The target is transcription factor E from Ignicoccus hospitalis: MAKKDPLEELLEFVRSVAGEDGVRVFKELMRYEDISEEQLTETLGMKPNDVRRALYKLERYGLVRNYKIRNENDGTYIYYWYVDRETLNRNLLKIKKSVLEKLKRRLESEEDQYFYCPACGLQFSYEEAMGYDFTCPRCGEPLELAESNPRKKLLEKIVKRLEEEIKHEESVL

The starting binder is a nanobody: QLQLVESGGGLVQAGGSMRLSCAASRNIKLYDVGWHRQAPGKQRELVAKIRSKKTDYADSVKGRFTISRDNTKNTVYLQMNSLKVEDTAVYYCAAAFLLWPDPYWGQGTQVTVSS

A model of the two together, with the target as the first chain:
């Protein structure tokens, strides 16, 4: 399989938290050291409210930052937005660690074993299978005990991979 | 995929100057970008690296080489002054995206410093 482009992976994450508007805004911000909200709106040709909403969604996840400068002539504030590599790395790593903790908790709650109907493939916890007297409620066949839980196995694989990614990423910071 | 193309290499007399360029196929703002070199029979070594606003140099080139970049042109530069015969090598541009482990590499450009 071709190696996945890390910029495209970042943009996929941006899309998941801030939509297509977020992707447009984020890509435009990458062209500048910083840019005012007004100039950003002009260059993108988007509605001002859509730009502002996208910026704050991105900020919530630490993907962009801002600062403000006071206009000496009238006392108003101009907000400037930017993407910063170091801040982005730290925030993405924080997000990965938070996701890992949630997955670990879910993994701890998964049963090692489950019951299934070999005819129709329906799966049941021990408690559910007992409630059906170990008989498939759909087709009437006896339920069988599976020695492994495929959902738990998948979670274990994901957790292990994520732990390895985080360990590597910490070593190169 | 990010592509890097080096240029500017060639033959130069010791004490001379040369500027290398590395053109990237797209925006490089979020990349750690650097120059490496490999002399005949030696391992590839880091020469200079630029990350955001911070630069880092190998001791052997400090004070003589300057790395810079222009994100609007997606280009990284290496200004090499006071060149020495031992600077003779193939120079490679490298770019590493954020926390990803594998950098992208250019094809290299030959720099030859004659005495």
């Amino acid at each position: 399989m071709a190696k996945k482009d890390p910029l495209e992976e970042l943009l996929e994450f941006v899309r998941s938290v801030a939509g297509e508007d977020g992707v447009r805004v984020f890509k435009e911000l990458m062209r500048y050291e910083d840019i005012s909200e007004e100039q950003l709106t002009e260059t993108l040709g988007m509605k001002p409210n859509d730009v502002r909403r996208a910026l704050y969604k991105l900020e919530r996840y630490g993907l962009v930052r801002n600062y403000k400068i006071r206009n000496e002539n009238d006392g108003t504030y101009i907000y400037y937005w930017y993407v910063d590599r170091e801040t982005l790395n730290r925030n993405l790593l924080k997000i990965k660690k938070s996701v890992l903790e949630k997955l670990k908790r879910r993994l701890e709650s998964e049963e090692d074993q489950y019951f299934y109907c070999p005819a129709c493939g329906l799966q049941f916890s021990y408690e559910e299978a007992m409630g059906y007297d170990f008989t498939c409620p759909r087709c009437g066949e006896p339920l069988e005990l599976a020695e492994s839980n495929p959902r738990k196995k998948l979670l274990e694989k994901i957790v292990k991979r994520l732990e390895e990614e985080i360990k590597h990423e910490e070593s190169v910071l | 995929q990010l592509q890097l193309v080096e240029s500017g290499g060639g033959l130069v007399q010791a004490g001379g100057s040369m500027r290398l360029s590395c053109a990237a196929s797209r925006n490089i703002k979020l990349y750690d970008v650097g120059w490496h070199r490999q002399a005949p029979g030696k391992q590839r070594e880091l020469v200079a690296k630029i990350r955001s606003k911070k630069t880092d140099y190998a001791d052997s080139v400090k004070g003589r080489f300057t790395i810079s970049r222009d994100n609007t042109k997606n280009t990284v530069y290496l200004q090499m002054n006071s060149l020495k015969v031992e600077d003779t090598a193939v120079y490679y541009c490298a770019a590493a995206f954020l926390l990803w482990p594998d950098p992208y590499w250019g094809q290299g450009t030959q720099v030859t410093v004659s005495s």

The site combines target helices carrying P6, L7, M30, R85, L88 and H168 with nearby loops. The binder's CDR1 loop lies against target M30, CDR2 approaches E33 and R85, and CDR3 reaches from P6 to H168. Numbering is sequential along each chain. All structures and outcomes here are computed predictions, untested by experiment. Each step modifies the baseline, the best design so far.

Q: In step 1, are K to Y at position 29 and P to S at position 101 positive, negative or null for affinity?

A: Negative in the prediction, with some doubt. In CDR1, Y29 keeps lysine's contact with target M30 but loses its packing against V83 and its hydrogen bonds to the Y32 and V83 backbones. In CDR3, S101 only grazes target H168, where proline rested. The baseline stays.

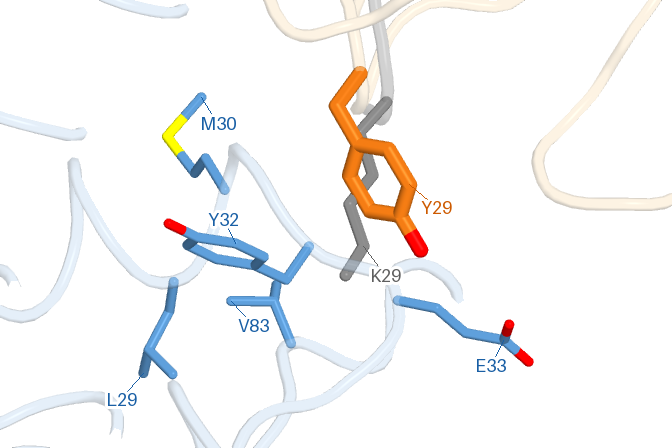
K to Y at position 29 is shown near target M30, Y32 and V83, with the old side chain gray, the new one orange and target residues blue. The close-ups each come from a single predicted structure, whose polar contacts are dashed; the text follows the consensus of the predictions, so the two can differ.

Q: In step 2, would L to G at position 98 and D to T at position 102 be a gain or a loss?

A: Neither one, as modelled, so the baseline stays. CDR3 gives up leucine's packing against target R85, L88 and N89 and aspartate's salt bridge to K3. A new backbone hydrogen bond from binder L30 to target R85 may partly compensate.

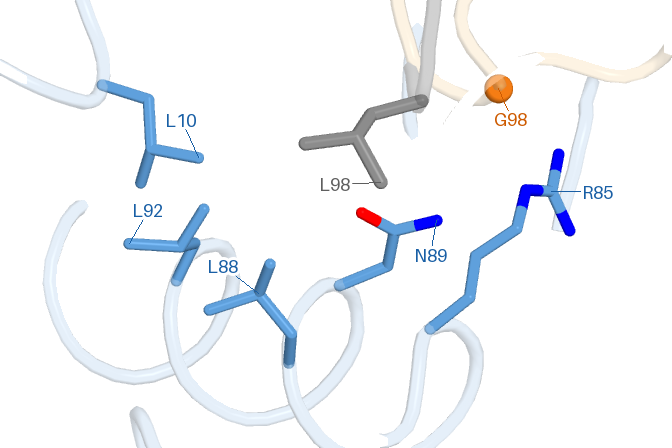
L to G at position 98 is shown beside target R85, L88 and N89.

Q: In step 3, with K to Y at position 54 and P to Y at position 101, is binding lost?

A: Yes, predicted binding declines, and neither is kept. K54 in CDR2 has no lasting contact, while P101 rests on target H168. Tyrosine might crowd that spot, but no reliable pose emerges to show it.

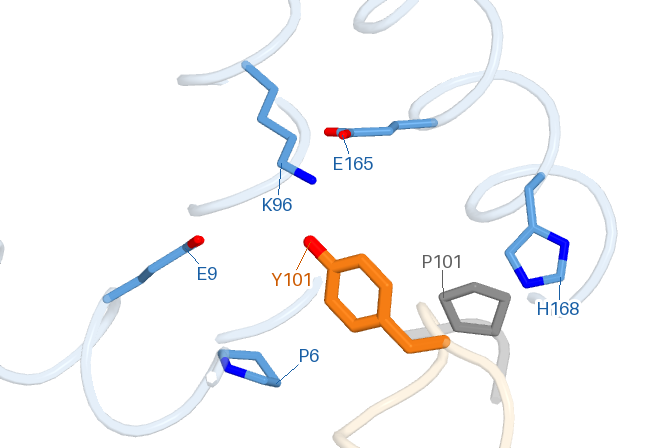
P to Y at position 101 is shown near target P6 and H168.

Q: Step 4 introduces K to A at position 29, L to S at position 98 and W to Y at position 100. What happens to binding?

A: Predicted binding decreases, and the baseline stays. The old side chains touch target M30, L88 and P6, respectively. Shrinking all three may remove too much packing, although the new placement is uncertain.

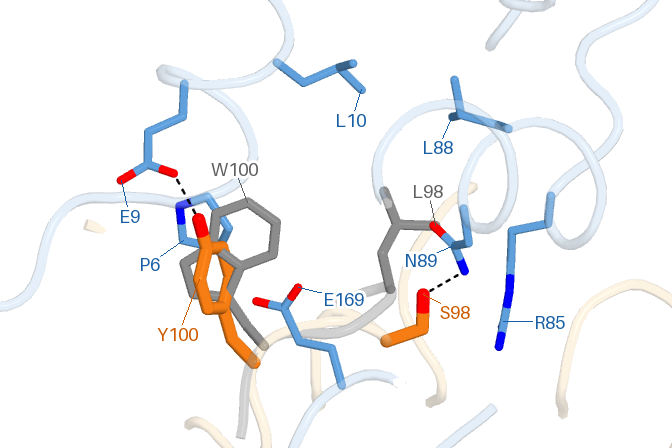
L to S at position 98 and W to Y at position 100 appear with target P6, R85 and L88.

Q: In step 5, how do S to D at position 52 and L to N at position 99 rate for affinity?

A: Positive, by prediction, and this becomes the baseline. D52 in CDR2 settles against target R85, which serine only brushed. N99 in CDR3 trades leucine's contacts with target N89, E169 and L173 for packing on V172 and a backbone hydrogen bond to H168. An acid may suit the arginine, and an amide these partly polar surroundings, but neither is tested alone.

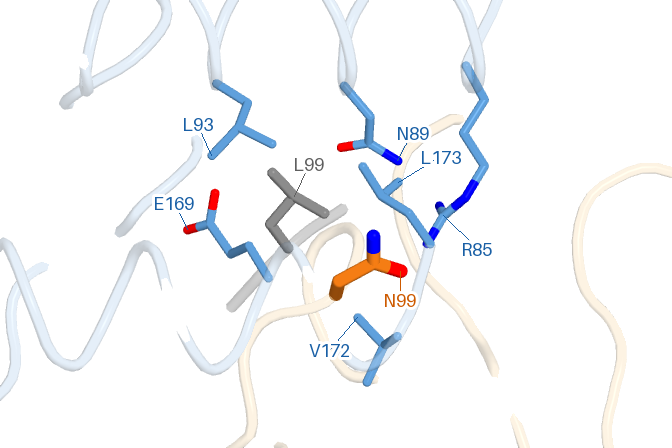
L to N at position 99 is shown among target N89, E169 and V172.

Q: In step 6, would K to F at position 29 and W to F at position 100 be a gain or a loss?

A: Neither one is predicted, and the baseline holds. Binder F29 still covers target M30 and V83, but its ring cannot make lysine's hydrogen bond to Y32. Binder F100 leaves target P6 and only skims K96, H168 and E169.

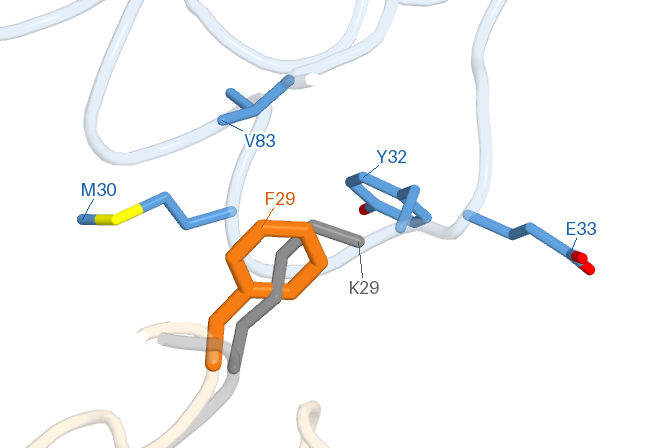
K to F at position 29 is shown beside target M30 and V83.

Q: In step 7, with W to F at position 100 and D to S at position 102, is binding lost?

A: No, predicted binding is preserved, and the baseline stays. Binder F100 rests on target P6 as tryptophan did, suggesting a smaller ring suffices. Binder S102 hydrogen bonds to target K3, which aspartate hardly reaches in this baseline.

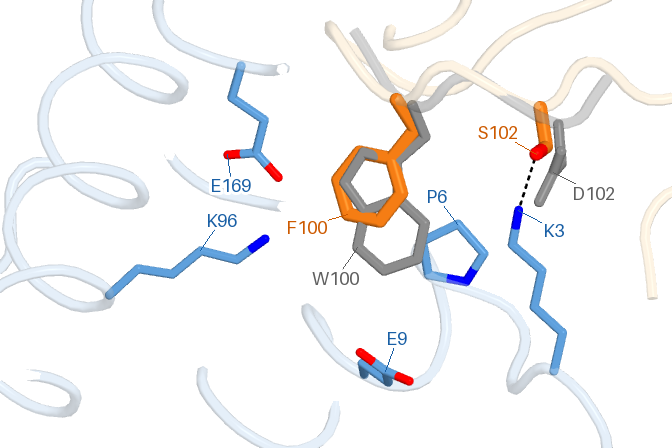
W to F at position 100 and D to S at position 102 appear with target K3 and P6.

Q: Step 8 introduces L to E at position 30 and Y to I at position 31. What happens to binding?

A: Predicted binding decreases sharply, and both are dropped. In CDR1, L30 nestles against target M30 and L88, while binder Y31 makes only glancing contacts. Placing a charge against that hydrophobic patch is a plausible cause, but the new pose is unreliable.

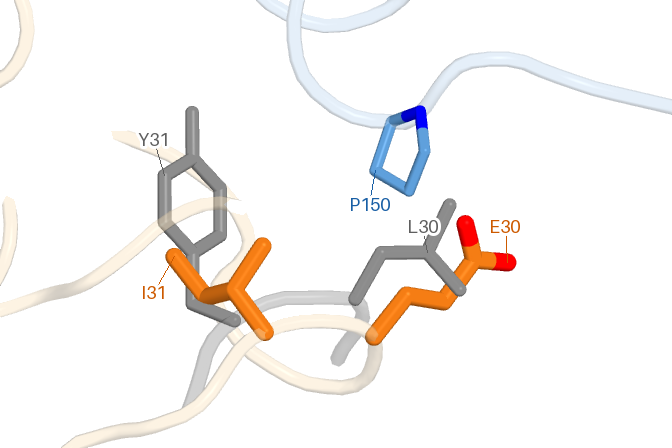
L to E at position 30 and Y to I at position 31 appear with target P150, the old binder laid onto the new pose.

Q: In step 9, how do K to F at position 29 and L to S at position 98 rate for affinity?

A: Strongly negative, as computed, with no dependable pose, so the baseline stays. Binder K29 and L98 normally meet target M30 and R85, respectively. Step 6 tolerates F29 and step 2 tolerates losing L98, so the trouble may be serine, the combination or the changed baseline.

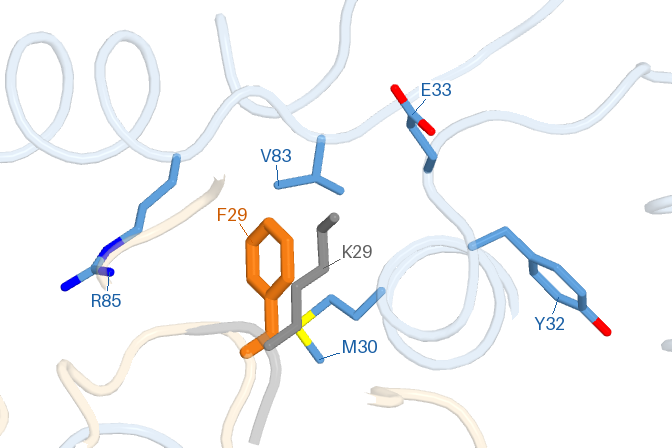
K to F at position 29 is shown near target M30, V83 and R85.

Q: In step 10, would K to Y at position 29, N to L at position 99 and W to F at position 100 be a gain or a loss?

A: A predicted loss, and none is kept. Binder Y29 hydrogen bonds to target V83 and R85 instead of Y32, and binder F100 moves from target P6 to K96 and E169. Binder L99 packs more widely but lacks the backbone bond to target H168, which may matter more.

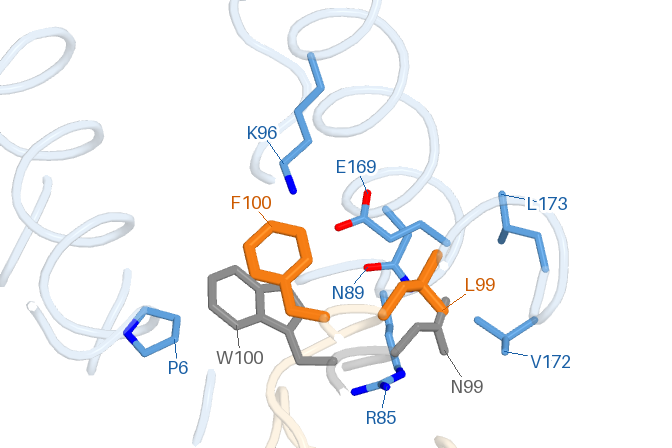
N to L at position 99 and W to F at position 100 appear with target N89, K96 and E169.

Q: In step 11, with K to N at position 29, L to D at position 30 and D to Q at position 102, is binding lost?

A: Yes, predicted binding declines steeply, and the baseline stays. No trustworthy pose remains. As in step 8, an acid replaces the leucine facing target M30 and L88, which suggests that this patch tolerates charge poorly.

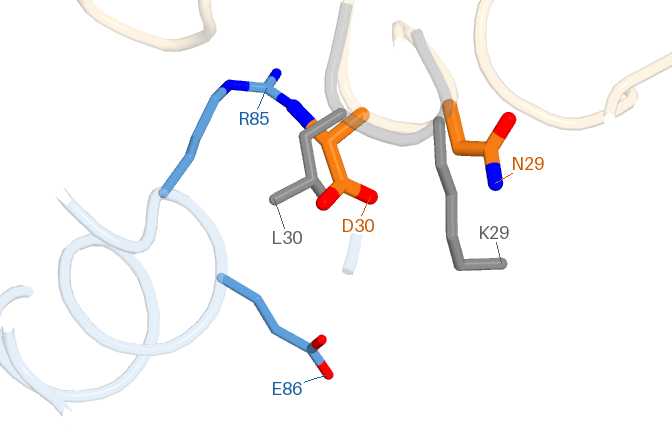
L to D at position 30 and K to N at position 29 appear with target R85 and E86, the old binder laid onto the new pose.

Q: Step 12 introduces K to Y at position 29 and P to S at position 101. What happens to binding?

A: Predicted binding increases slightly, giving a new baseline. Binder Y29 covers target M30 and V83 and bonds to the backbone of V83 instead of Y32. Binder S101 gives up target H168, while binder Y31 and W100 gain hydrogen bonds to target D5 and N89. The same pair probably hurts in step 1, so its effect seems to depend on positions 52 or 99.

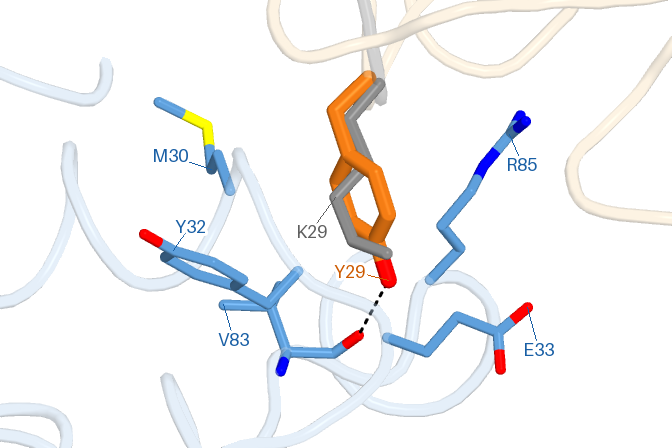
K to Y at position 29 is shown beside target M30, V83 and R85.

Q: In step 13, how do D to S at position 52, W to F at position 100 and P to E at position 103 rate for affinity?

A: Positive, as modelled, and all three enter the baseline. Position 52 has only faint contacts either way, and position 103 in CDR3 has no steady ones. Binder F100 keeps target P6 and E169 and adds K96, but loses V172 and the bonds to N89 and H168. Binder L98, N99 and S101 gain packing on target L88, V172 and H168, respectively, so CDR3 may sit better overall.

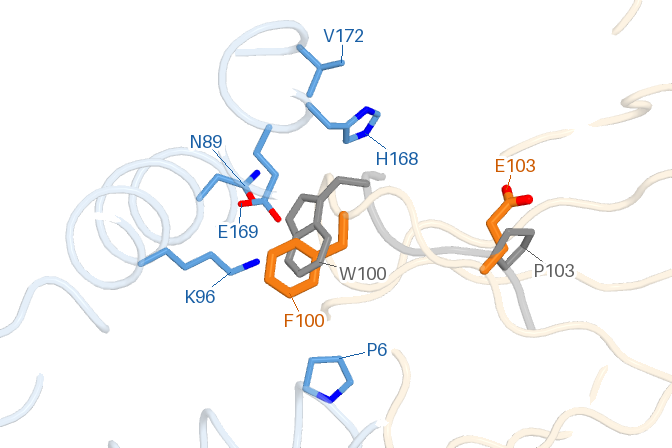
W to F at position 100 and P to E at position 103 appear with target P6, K96 and E169.

Q: In step 14, would Y to F at position 29, L to G at position 98 and D to S at position 102 be a gain or a loss?

A: A large predicted loss, so the baseline holds. The substitutions remove a hydroxyl near target V83, a side chain against L88 and a charge paired with K3. These losses may add up, though the pose is too uncertain to tell.

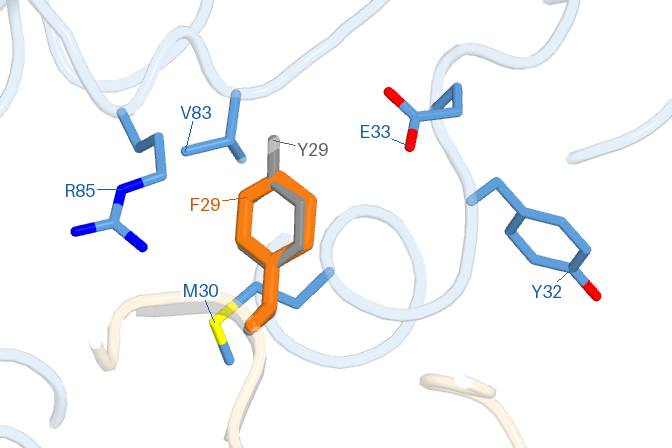
Y to F at position 29 is shown near target M30 and V83.

Q: In step 15, with R to D at position 51 and K to N at position 53, is binding lost?

A: Yes, predicted binding declines greatly, with no credible pose, and both are discarded. In CDR2, R51 only brushes target R85, and binder K53 leans on target E33. Such modest contacts do not explain so large a drop.

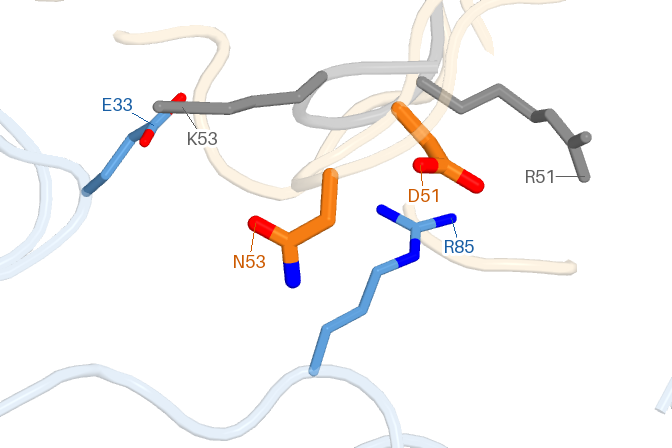
R to D at position 51 and K to N at position 53 appear with target E33 and R85.

Q: Step 16 introduces Y to K at position 29 and F to W at position 100. What happens to binding?

A: Predicted binding stays put, as does the baseline. Binder K29 keeps target M30 and bonds to the Y32 backbone instead of V83. Binder W100 keeps target P6 and E169, swapping K96 for E9. Either pair appears workable here.

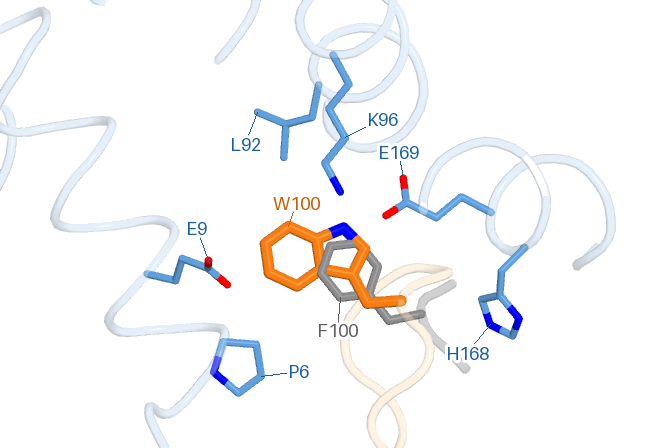
F to W at position 100 is shown among target P6, E9 and E169.

Q: In step 17, how do Y to K at position 29, L to G at position 98 and N to L at position 99 rate for affinity?

A: Strongly negative, by prediction, and none is kept. Step 16 tolerates K29, so suspicion falls on CDR3, where L98 packs against target L88 and binder N99 bonds to target H168. Without a reliable pose, this remains an inference.

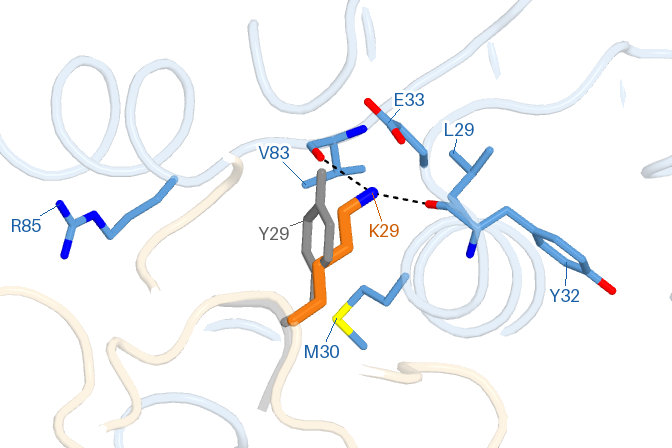
Y to K at position 29 is shown beside target M30, Y32 and V83.

Q: In step 18, would L to F at position 30, D to N at position 32 and L to F at position 98 be a gain or a loss?

A: A large predicted loss, and the baseline stays. Both leucines touch target L88, where larger rings may not fit, and asparagine cannot keep binder D32's salt bridge to target R85. No settled pose distinguishes these explanations.

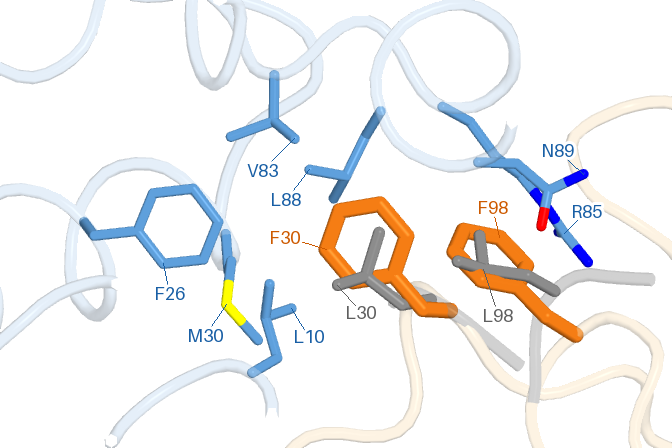
L to F at positions 30 and 98 is shown near target M30, R85 and L88.

The best design overall comes from step 13: QLQLVESGGGLVQAGGSMRLSCAASRNIYLYDVGWHRQAPGKQRELVAKIRSKKTDYADSVKGRFTISRDNTKNTVYLQMNSLKVEDTAVYYCAAAFLNFSDEYWGQGTQVTVSS

It differs from the start by Y29, N99, F100, S101 and E103. It is predicted to bind far better, with moderate confidence in the modelled interface.

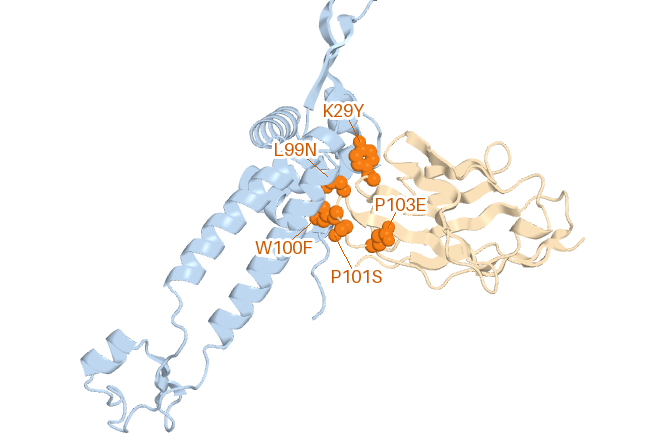
The final complex shows the target in pale blue and the binder in pale orange, with side chains that differ from the start as orange spheres.

The predictions favor a binder with leucines at positions 30 and 98 against the target's M30 and L88 patch, and F97 against target P6, L7 and L10. Salt bridges surround this core, joining binder R26 to target D5 and E8, binder D32 to target R85, and the more replaceable binder D102 to target K3. Binder R26 and F97 are never varied. The favored designs also have tyrosine or lysine at position 29 to pack and reach the target backbone, asparagine at 99 beside target H168, and phenylalanine or tryptophan at 100 over target P6.

The predictions argue against an acid at position 30, replacing binder R51 and K53 with acidic and neutral residues, enlarging both leucines while neutralizing D32, and changing positions 29 and 98 together. Every step combines substitutions, so these preferences are firmer for combinations than for any single residue.